Scientist: The target is a GNAT family acetyltransferase from Blautia hansenii, possibly just one domain of it: MRLKKKDKIFYLRKLPKQDINEVLRLTVRTVEEDYFVGIEEKEQHAFLFHYSDIGKIVFITYGEALERK

The starting nanobody, numbered sequentially along its chain, is: QVQLVESGGGVVQTGDSLMLSCTVSGHTSSIYSLGWFRQTPRKQREFVAAIGASRGHAIYGNSVKGRFTVSRDNAKNMVYLRMNSLKPEDTAVYFCAVGVSQAGIFTGVEDYDYWGQGTQVTVSS

Modelled complex:
Amino acid sequence: MRLKKKDKIFYLRKLPKQDINEVLRLTVRTVEEDYFVGIEEKEQHAFLFHYSDIGKIVFITYGEALERK
Amino acid sequence: QVQLVESGGGVVQTGDSLMLSCTVSGHTSSIYSLGWFRQTPRKQREFVAAIGASRGHAIYGNSVKGRFTVSRDNAKNMVYLRMNSLKPEDTAVYFCAVGVSQAGIFTGVEDYDYWGQGTQVTVSS
């Protein structure tokens, strides 16, 4: 499966020390050979992931992210 | 636990270069991201740059892109911030930080678990 710019992806943000457990909707901004970057719309924060992170902390569907929450 | 100590701050002139260092100590096998943030009075901490712990990919804030370079030396447990073409607007307390909770490289303050005490950089006009 190939990511493209403007695709929607879902980041399962678990930060126990900050007491955060949430799903963020990101828009893909950058697609490279071994990484990609998503942008969160509200705060415009950037999140850089490796493709091996797909299925672990970042997901193609909201439902998949929720199942891991 | 993890401790971070920044060094290399000081007073410099517009156009100068400066390199900040951050020593990361303590035991952890799960550092994923090493970042630099800065803060001026009355403002929230601003993202400056971050680099991946296992891969050398980096993200830069828009205001520093092209002028600052983040790098790391895993053997020495160090992260560096080389700052070129400094401007008065770069005056701030600079903090290094590490993220240990999630894989990836992040630009949000909340995504970083451990923080240094900060080092002052002052750029005169």

Colleague: All the structures and binding effects here are computed, not measured, and could be mistaken.

Scientist: The first step is F106Y, in the binder's CDR3. Is that variant a poorer binder than the starting design?

Colleague: No, it is predicted to be a far better binder, and becomes the incumbent. F106 lies against the target's strand residues Y11 and F47, while tyrosine keeps only F47. The added hydroxyl may suit a partly exposed position, but it finds no hydrogen-bond partner on the target, so the contacts leave the gain unexplained.

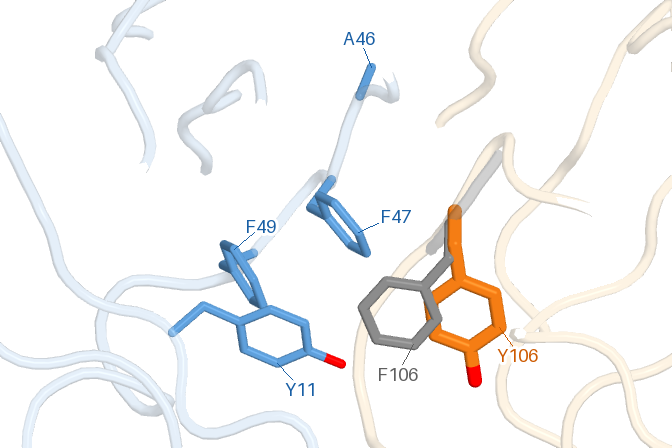
F106Y beside target Y11, A46, F47 and F49, with the old side chain gray, the new one orange and target residues blue. Dashes in these pictures mark polar contacts in a single prediction; the description keeps to bonds found in a majority of the models.

Scientist: How does Q102A, also in CDR3, affect affinity?

Colleague: Predicted affinity drops sharply, so Q102 stays. The glutamine hydrogen-bonds to target Y11 and the backbone of L12, and rests against K14. With alanine, the complex cannot be placed reliably. A methyl group has neither the reach nor the polar tip to engage that strand, which probably accounts for the loss.

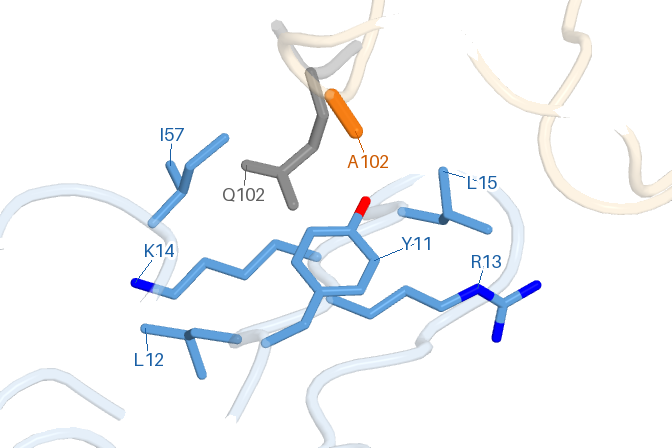
Q102A with target Y11, L12, R13, K14, L15 and I57.

Scientist: Real talk, is E110K in CDR3 bad news for binding?

Colleague: No, good news: predicted binding rises, and this is the new incumbent. E110 forms a salt bridge with target R13. Lysine gives that up and lies against target I20. Its long hydrocarbon stem may suit that nonpolar neighbor, though the contacts don't fully explain why reversing the charge near an arginine pays.

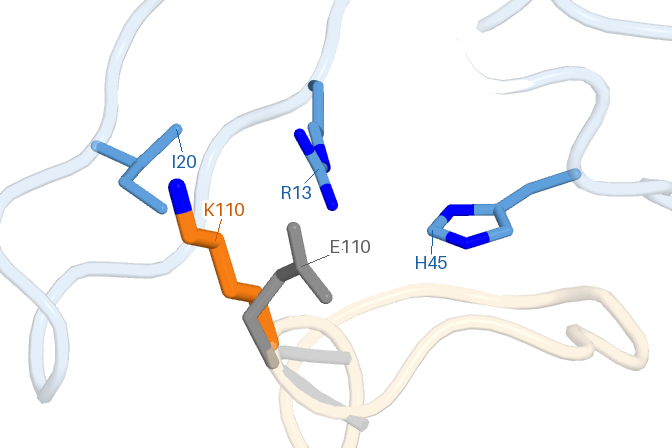
E110K with target R13, I20 and H45.

Scientist: Is I105L, in the same loop, worse at binding than the incumbent?

Colleague: Yes, it is predicted to be worse, and is dropped. Both residues make a backbone-to-backbone hydrogen bond with target L48 and touch that leucine, so the contacts don't separate them. Isoleucine branches at the beta carbon, which favors an extended backbone, and leucine may hold this strand-like pairing less well.

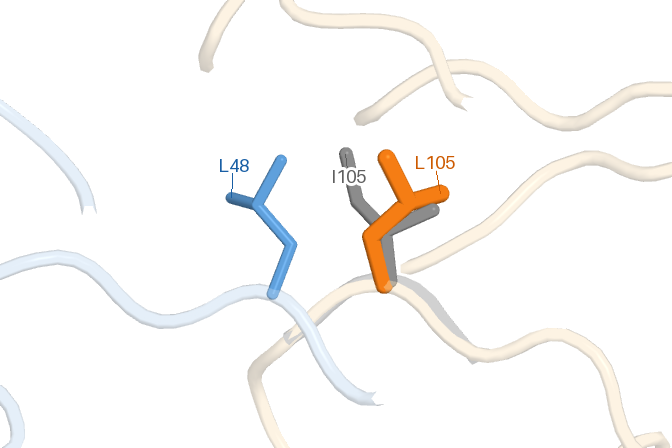
I105L with target L48.

Scientist: Does D111Y in CDR3 make a poorer binder?

Colleague: Yes, far poorer in the prediction, so D111 stays. The aspartate forms a salt bridge with target R13 and sits against F47. Tyrosine touches target R13, H45 and F47, but has no charge. Binder Q102 also trades its contacts with target L12 and K14 for R13, and binder K110 pairs with target E43. These new contacts apparently cannot make up for the lost ones.

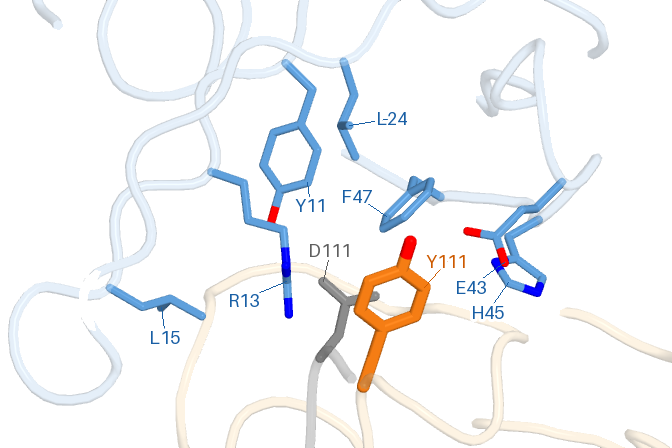
D111Y with target Y11, R13, L15, L24, E43, H45 and F47.

Scientist: What does the smaller D111T do to affinity?

Colleague: Modelled affinity falls steeply, and the incumbent stands. Threonine only grazes target Y11, R13, L15 and F47, although binder Q102 gains a hydrogen bond to the backbone of target K14. Since a small neutral residue fares as badly as a large one, the missing salt bridge is the likelier cause than crowding.

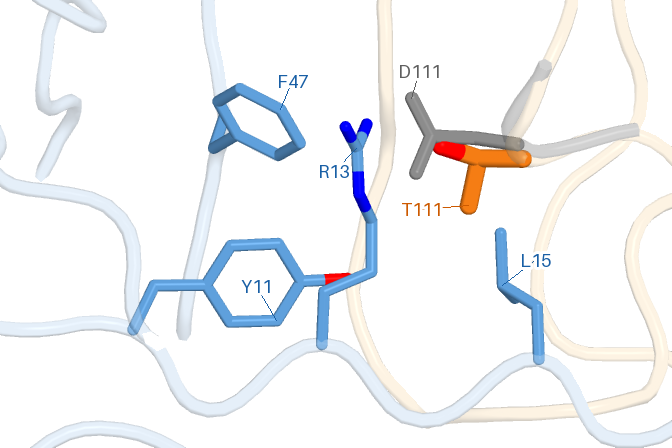
D111T with target Y11, R13, L15 and F47.

Scientist: Is D113N, further along CDR3, bad news?

Colleague: No, the prediction is neutral news, and we keep D113. It touches target K17 and hydrogen-bonds to Q18, in a short helix, whereas asparagine just brushes Q18. Binder Q102 loses its hydrogen bonds and K14 contact, while binder I59, Q102 and A103 meet target V37, I57 and Y11, respectively. The charge seems dispensable, or the new contacts compensate.

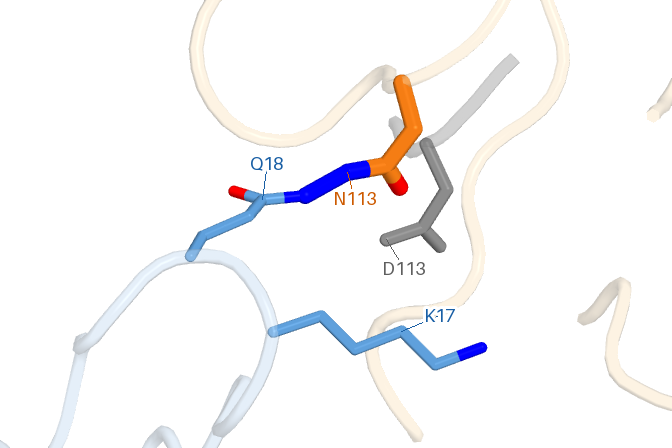
D113N with target K17 and Q18.

Scientist: Is its neighbor Y112F worse at binding?

Colleague: Yes, it is expected to be much worse, so Y112 stays. The tyrosine's backbone hydrogen-bonds to target Q18, while phenylalanine keeps no lasting contact. Binder Q102 loses its K14 contact and its hydrogen bond to target Y11, now merely touching it, and binder I59 meets target A46. Only a hydroxyl is removed, so the effect is probably indirect, perhaps through the shape of CDR3.

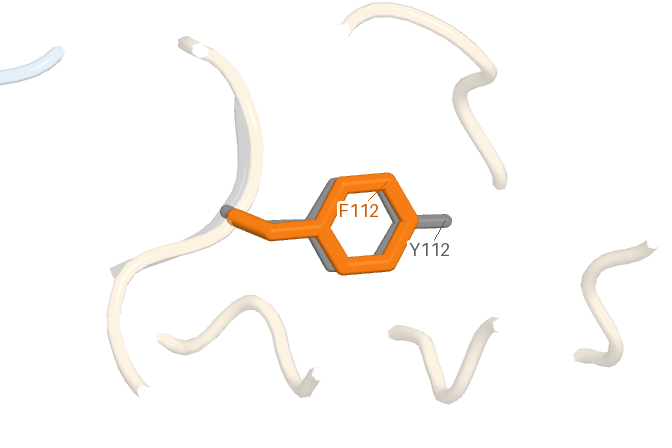
Y112F, with no target residue near enough to be drawn.

Scientist: Is S101N, earlier in CDR3, a poorer binder than the incumbent?

Colleague: Yes, it is computed to be poorer, and is set aside. Serine nestles against target L15, while asparagine touches P16 instead. The larger amide may not fit the spot beside that leucine.

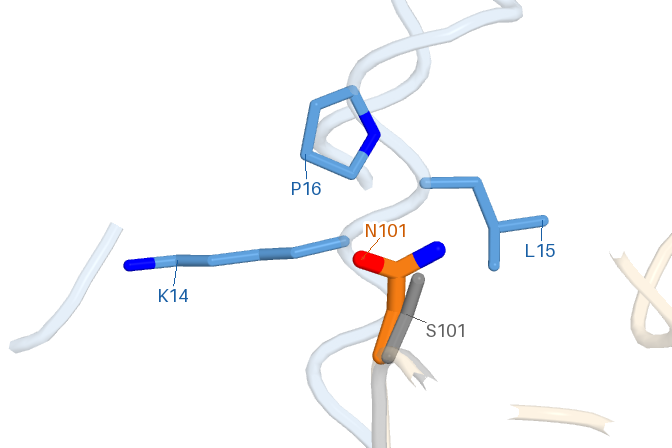
S101N with target K14, L15 and P16.

Scientist: What is the effect of T107R in CDR3 on affinity?

Colleague: Predicted affinity decreases greatly, so threonine remains. T107 pairs backbone to backbone with target A46, makes another hydrogen bond to that backbone, and sits snugly against the residue. The arginine variant yields no dependable model of the complex. A long, charged side chain is presumably a poor substitute for a short hydroxyl-bearing one so close to the strand.

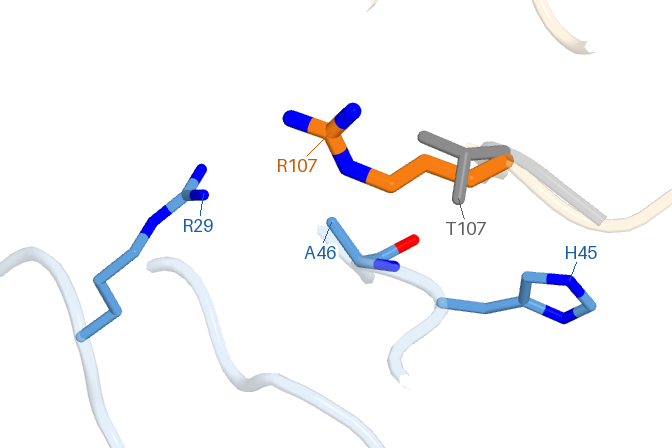
T107R, laid onto the earlier design's pose, with target R29, H45 and A46.

Scientist: Over in CDR2, does R55Q spell trouble for binding?

Colleague: No, predicted binding is about the same, and the incumbent keeps R55. Arginine and glutamine both lie against the target's loop residue H50 and hydrogen-bond to it. Binder Q102 also picks up contacts with target Y11 and I57. A flexible polar side chain seems sufficient here, without a positive charge.

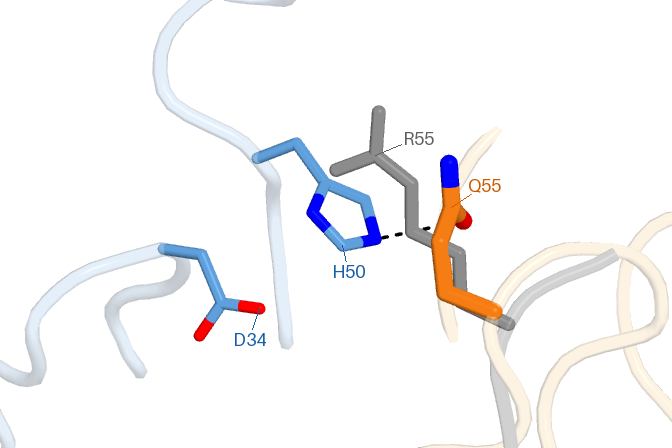
R55Q with target D34 and H50.

Scientist: Is T107H worse at binding than the incumbent?

Colleague: Yes, far worse by the prediction, and it is discarded. Threonine's close hold on target A46 again gives way to a complex with no trustworthy arrangement. Histidine and arginine differ in shape and usual charge, but both outsize threonine and lack its hydroxyl. Either could be what matters.

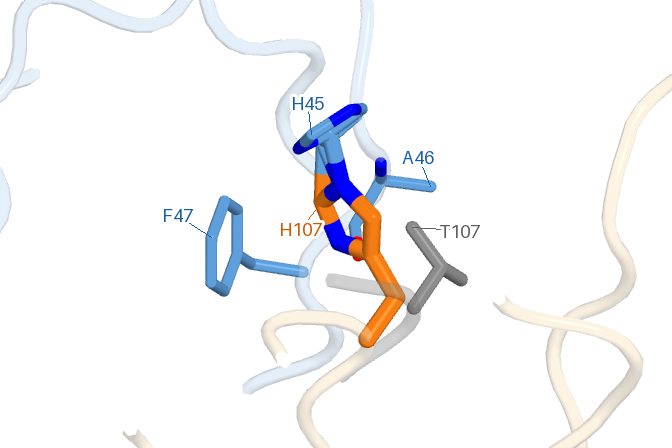
T107H with target H45, A46 and F47.

Scientist: And is R55H a poorer binder?

Colleague: Yes, it is modelled as poorer, so R55 stays. Histidine still touches target H50 but loses the hydrogen bond. Glutamine keeps that bond and holds level, which suggests that the bond matters and the stiffer ring cannot line up to make it.

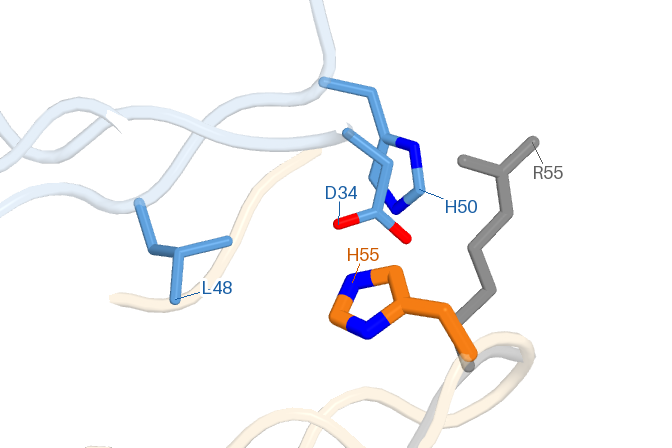
R55H with target D34, L48 and H50.

Scientist: How does affinity respond to D111G?

Colleague: Computed affinity decreases sharply, and the incumbent is unchanged. Glycine has no side chain to pair with target R13 or touch F47, and no reliable binding arrangement emerges. Added loop flexibility may contribute, but tyrosine, threonine and glycine all remove the negative charge, and all fare much worse.

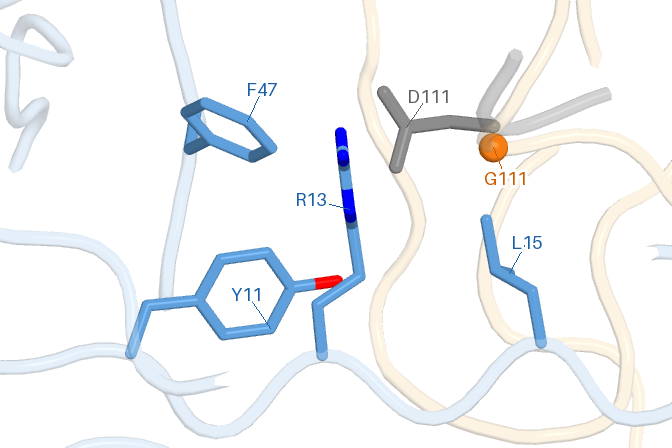
D111G with target Y11, R13, L15 and F47.

Scientist: Real talk, is G104F in CDR3 bad news?

Colleague: Yes, predicted binding suffers badly, so glycine stays. G104 only skims target L48 and F49. Phenylalanine touches L48 and H50 and makes a backbone hydrogen bond with L48. Binder A103 meets target F49, and binder Q102 meets target I57 but loses its hydrogen bond to Y11. The loop may need glycine's small size or backbone freedom more than it needs extra contact.

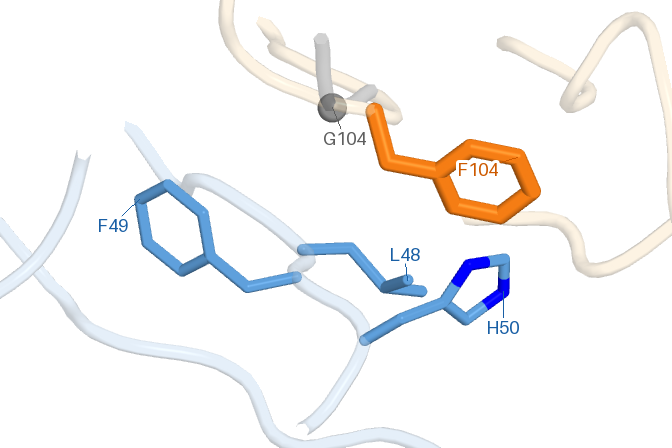
G104F with target L48, F49 and H50.

Scientist: Is I105V worse at binding than the incumbent?

Colleague: No, it is predicted to be better, and becomes the incumbent. Valine keeps the same backbone hydrogen bond and contact with target L48, so the contacts alone give no reason. Still, valine beats isoleucine, which beats leucine, consistent with a site that prefers a compact, beta-branched side chain.

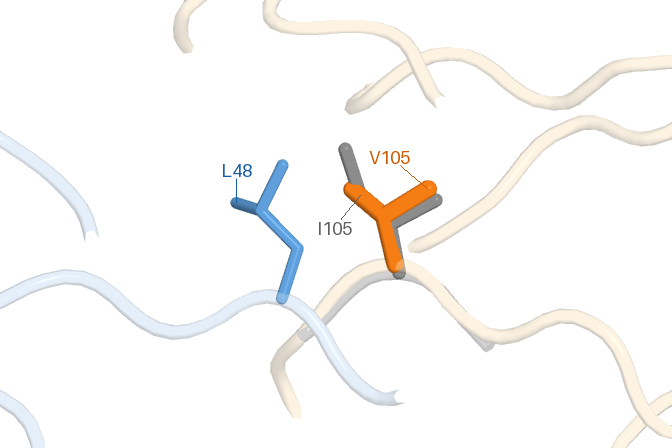
I105V with target L48.

Scientist: Does S101R give a poorer binder?

Colleague: Yes, a far poorer one is predicted, so serine is retained. In place of serine's contact with target L15, there is no credible model of the complex. Asparagine hurts and arginine hurts more, suggesting limited room. Positive charge near target K14 might add to the penalty.

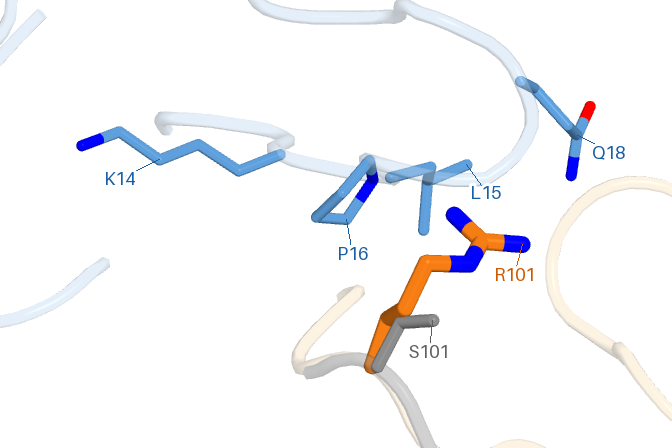
S101R, laid onto the earlier design's pose, with target K14, L15, P16 and Q18.

Scientist: What does G52H in CDR2 do to affinity?

Colleague: There is no discernible effect on predicted affinity, and G52 stays. Glycine has no consistent contact, while histidine reaches target H50. Binder H57 also gains a hydrogen bond to H50, and binder D113 touches target K17. Binder K110 moves away from target R13 and I20, and binder D111 loses touch with target F47. The gains and losses may simply cancel.

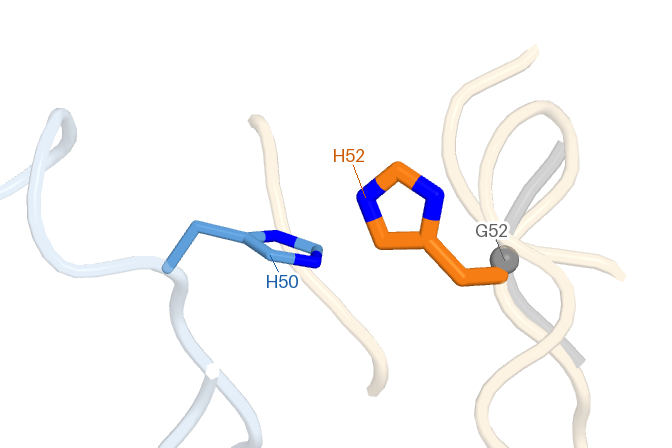
G52H with target H50.

Scientist: Which design comes out best overall?

Colleague: The one carrying F106Y, E110K and I105V. It is predicted to bind far better than the start, with a confidently modelled interface: QVQLVESGGGVVQTGDSLMLSCTVSGHTSSIYSLGWFRQTPRKQREFVAAIGASRGHAIYGNSVKGRFTVSRDNAKNMVYLRMNSLKPEDTAVYFCAVGVSQAGVYTGVKDYDYWGQGTQVTVSS

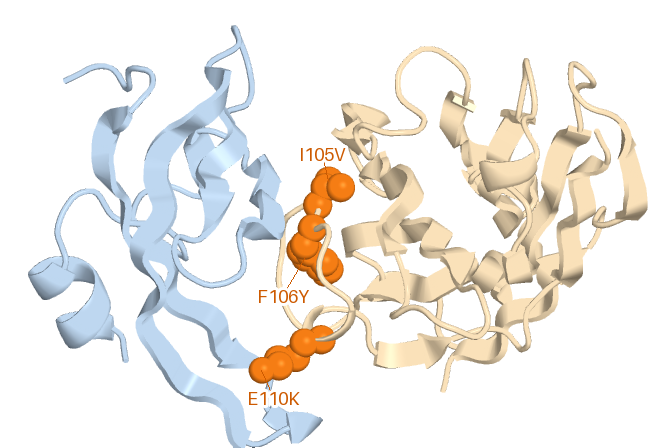
The whole final complex, with the target pale blue, the binder pale orange and the side chains that differ from the start as orange spheres.

Scientist: So what does this target want from a binder?

Colleague: The predictions favor a CDR3 that pairs with the target's strand from A46 to L48. That means compact, beta-branched valine at binder 105, tyrosine at 106 against target F47, and threonine at 107 bonding to the backbone of A46. They also favor binder Q102 reaching target Y11 and L12, and the negative charge of binder D111 facing target R13. At binder 110, lysine beside target I20 is preferred to glutamate, so not every salt bridge is worth keeping.

In CDR2, the models favor arginine or glutamine over histidine at 55, hydrogen-bonding to target H50. Binder H57 and I59 also touch target L48, and binder Y114 bonds to target K17, but no edit tests them. Binder 52 tolerates histidine, and 113 tolerates asparagine.

The predictions argue against larger side chains at binder 101, 104 and 107, leucine at 105, cutting Q102 back to alanine, neutralizing D111, or removing the hydroxyl of Y112. Extra contacts are not expected to help when they come at the cost of how CDR3 sits against the target's strands.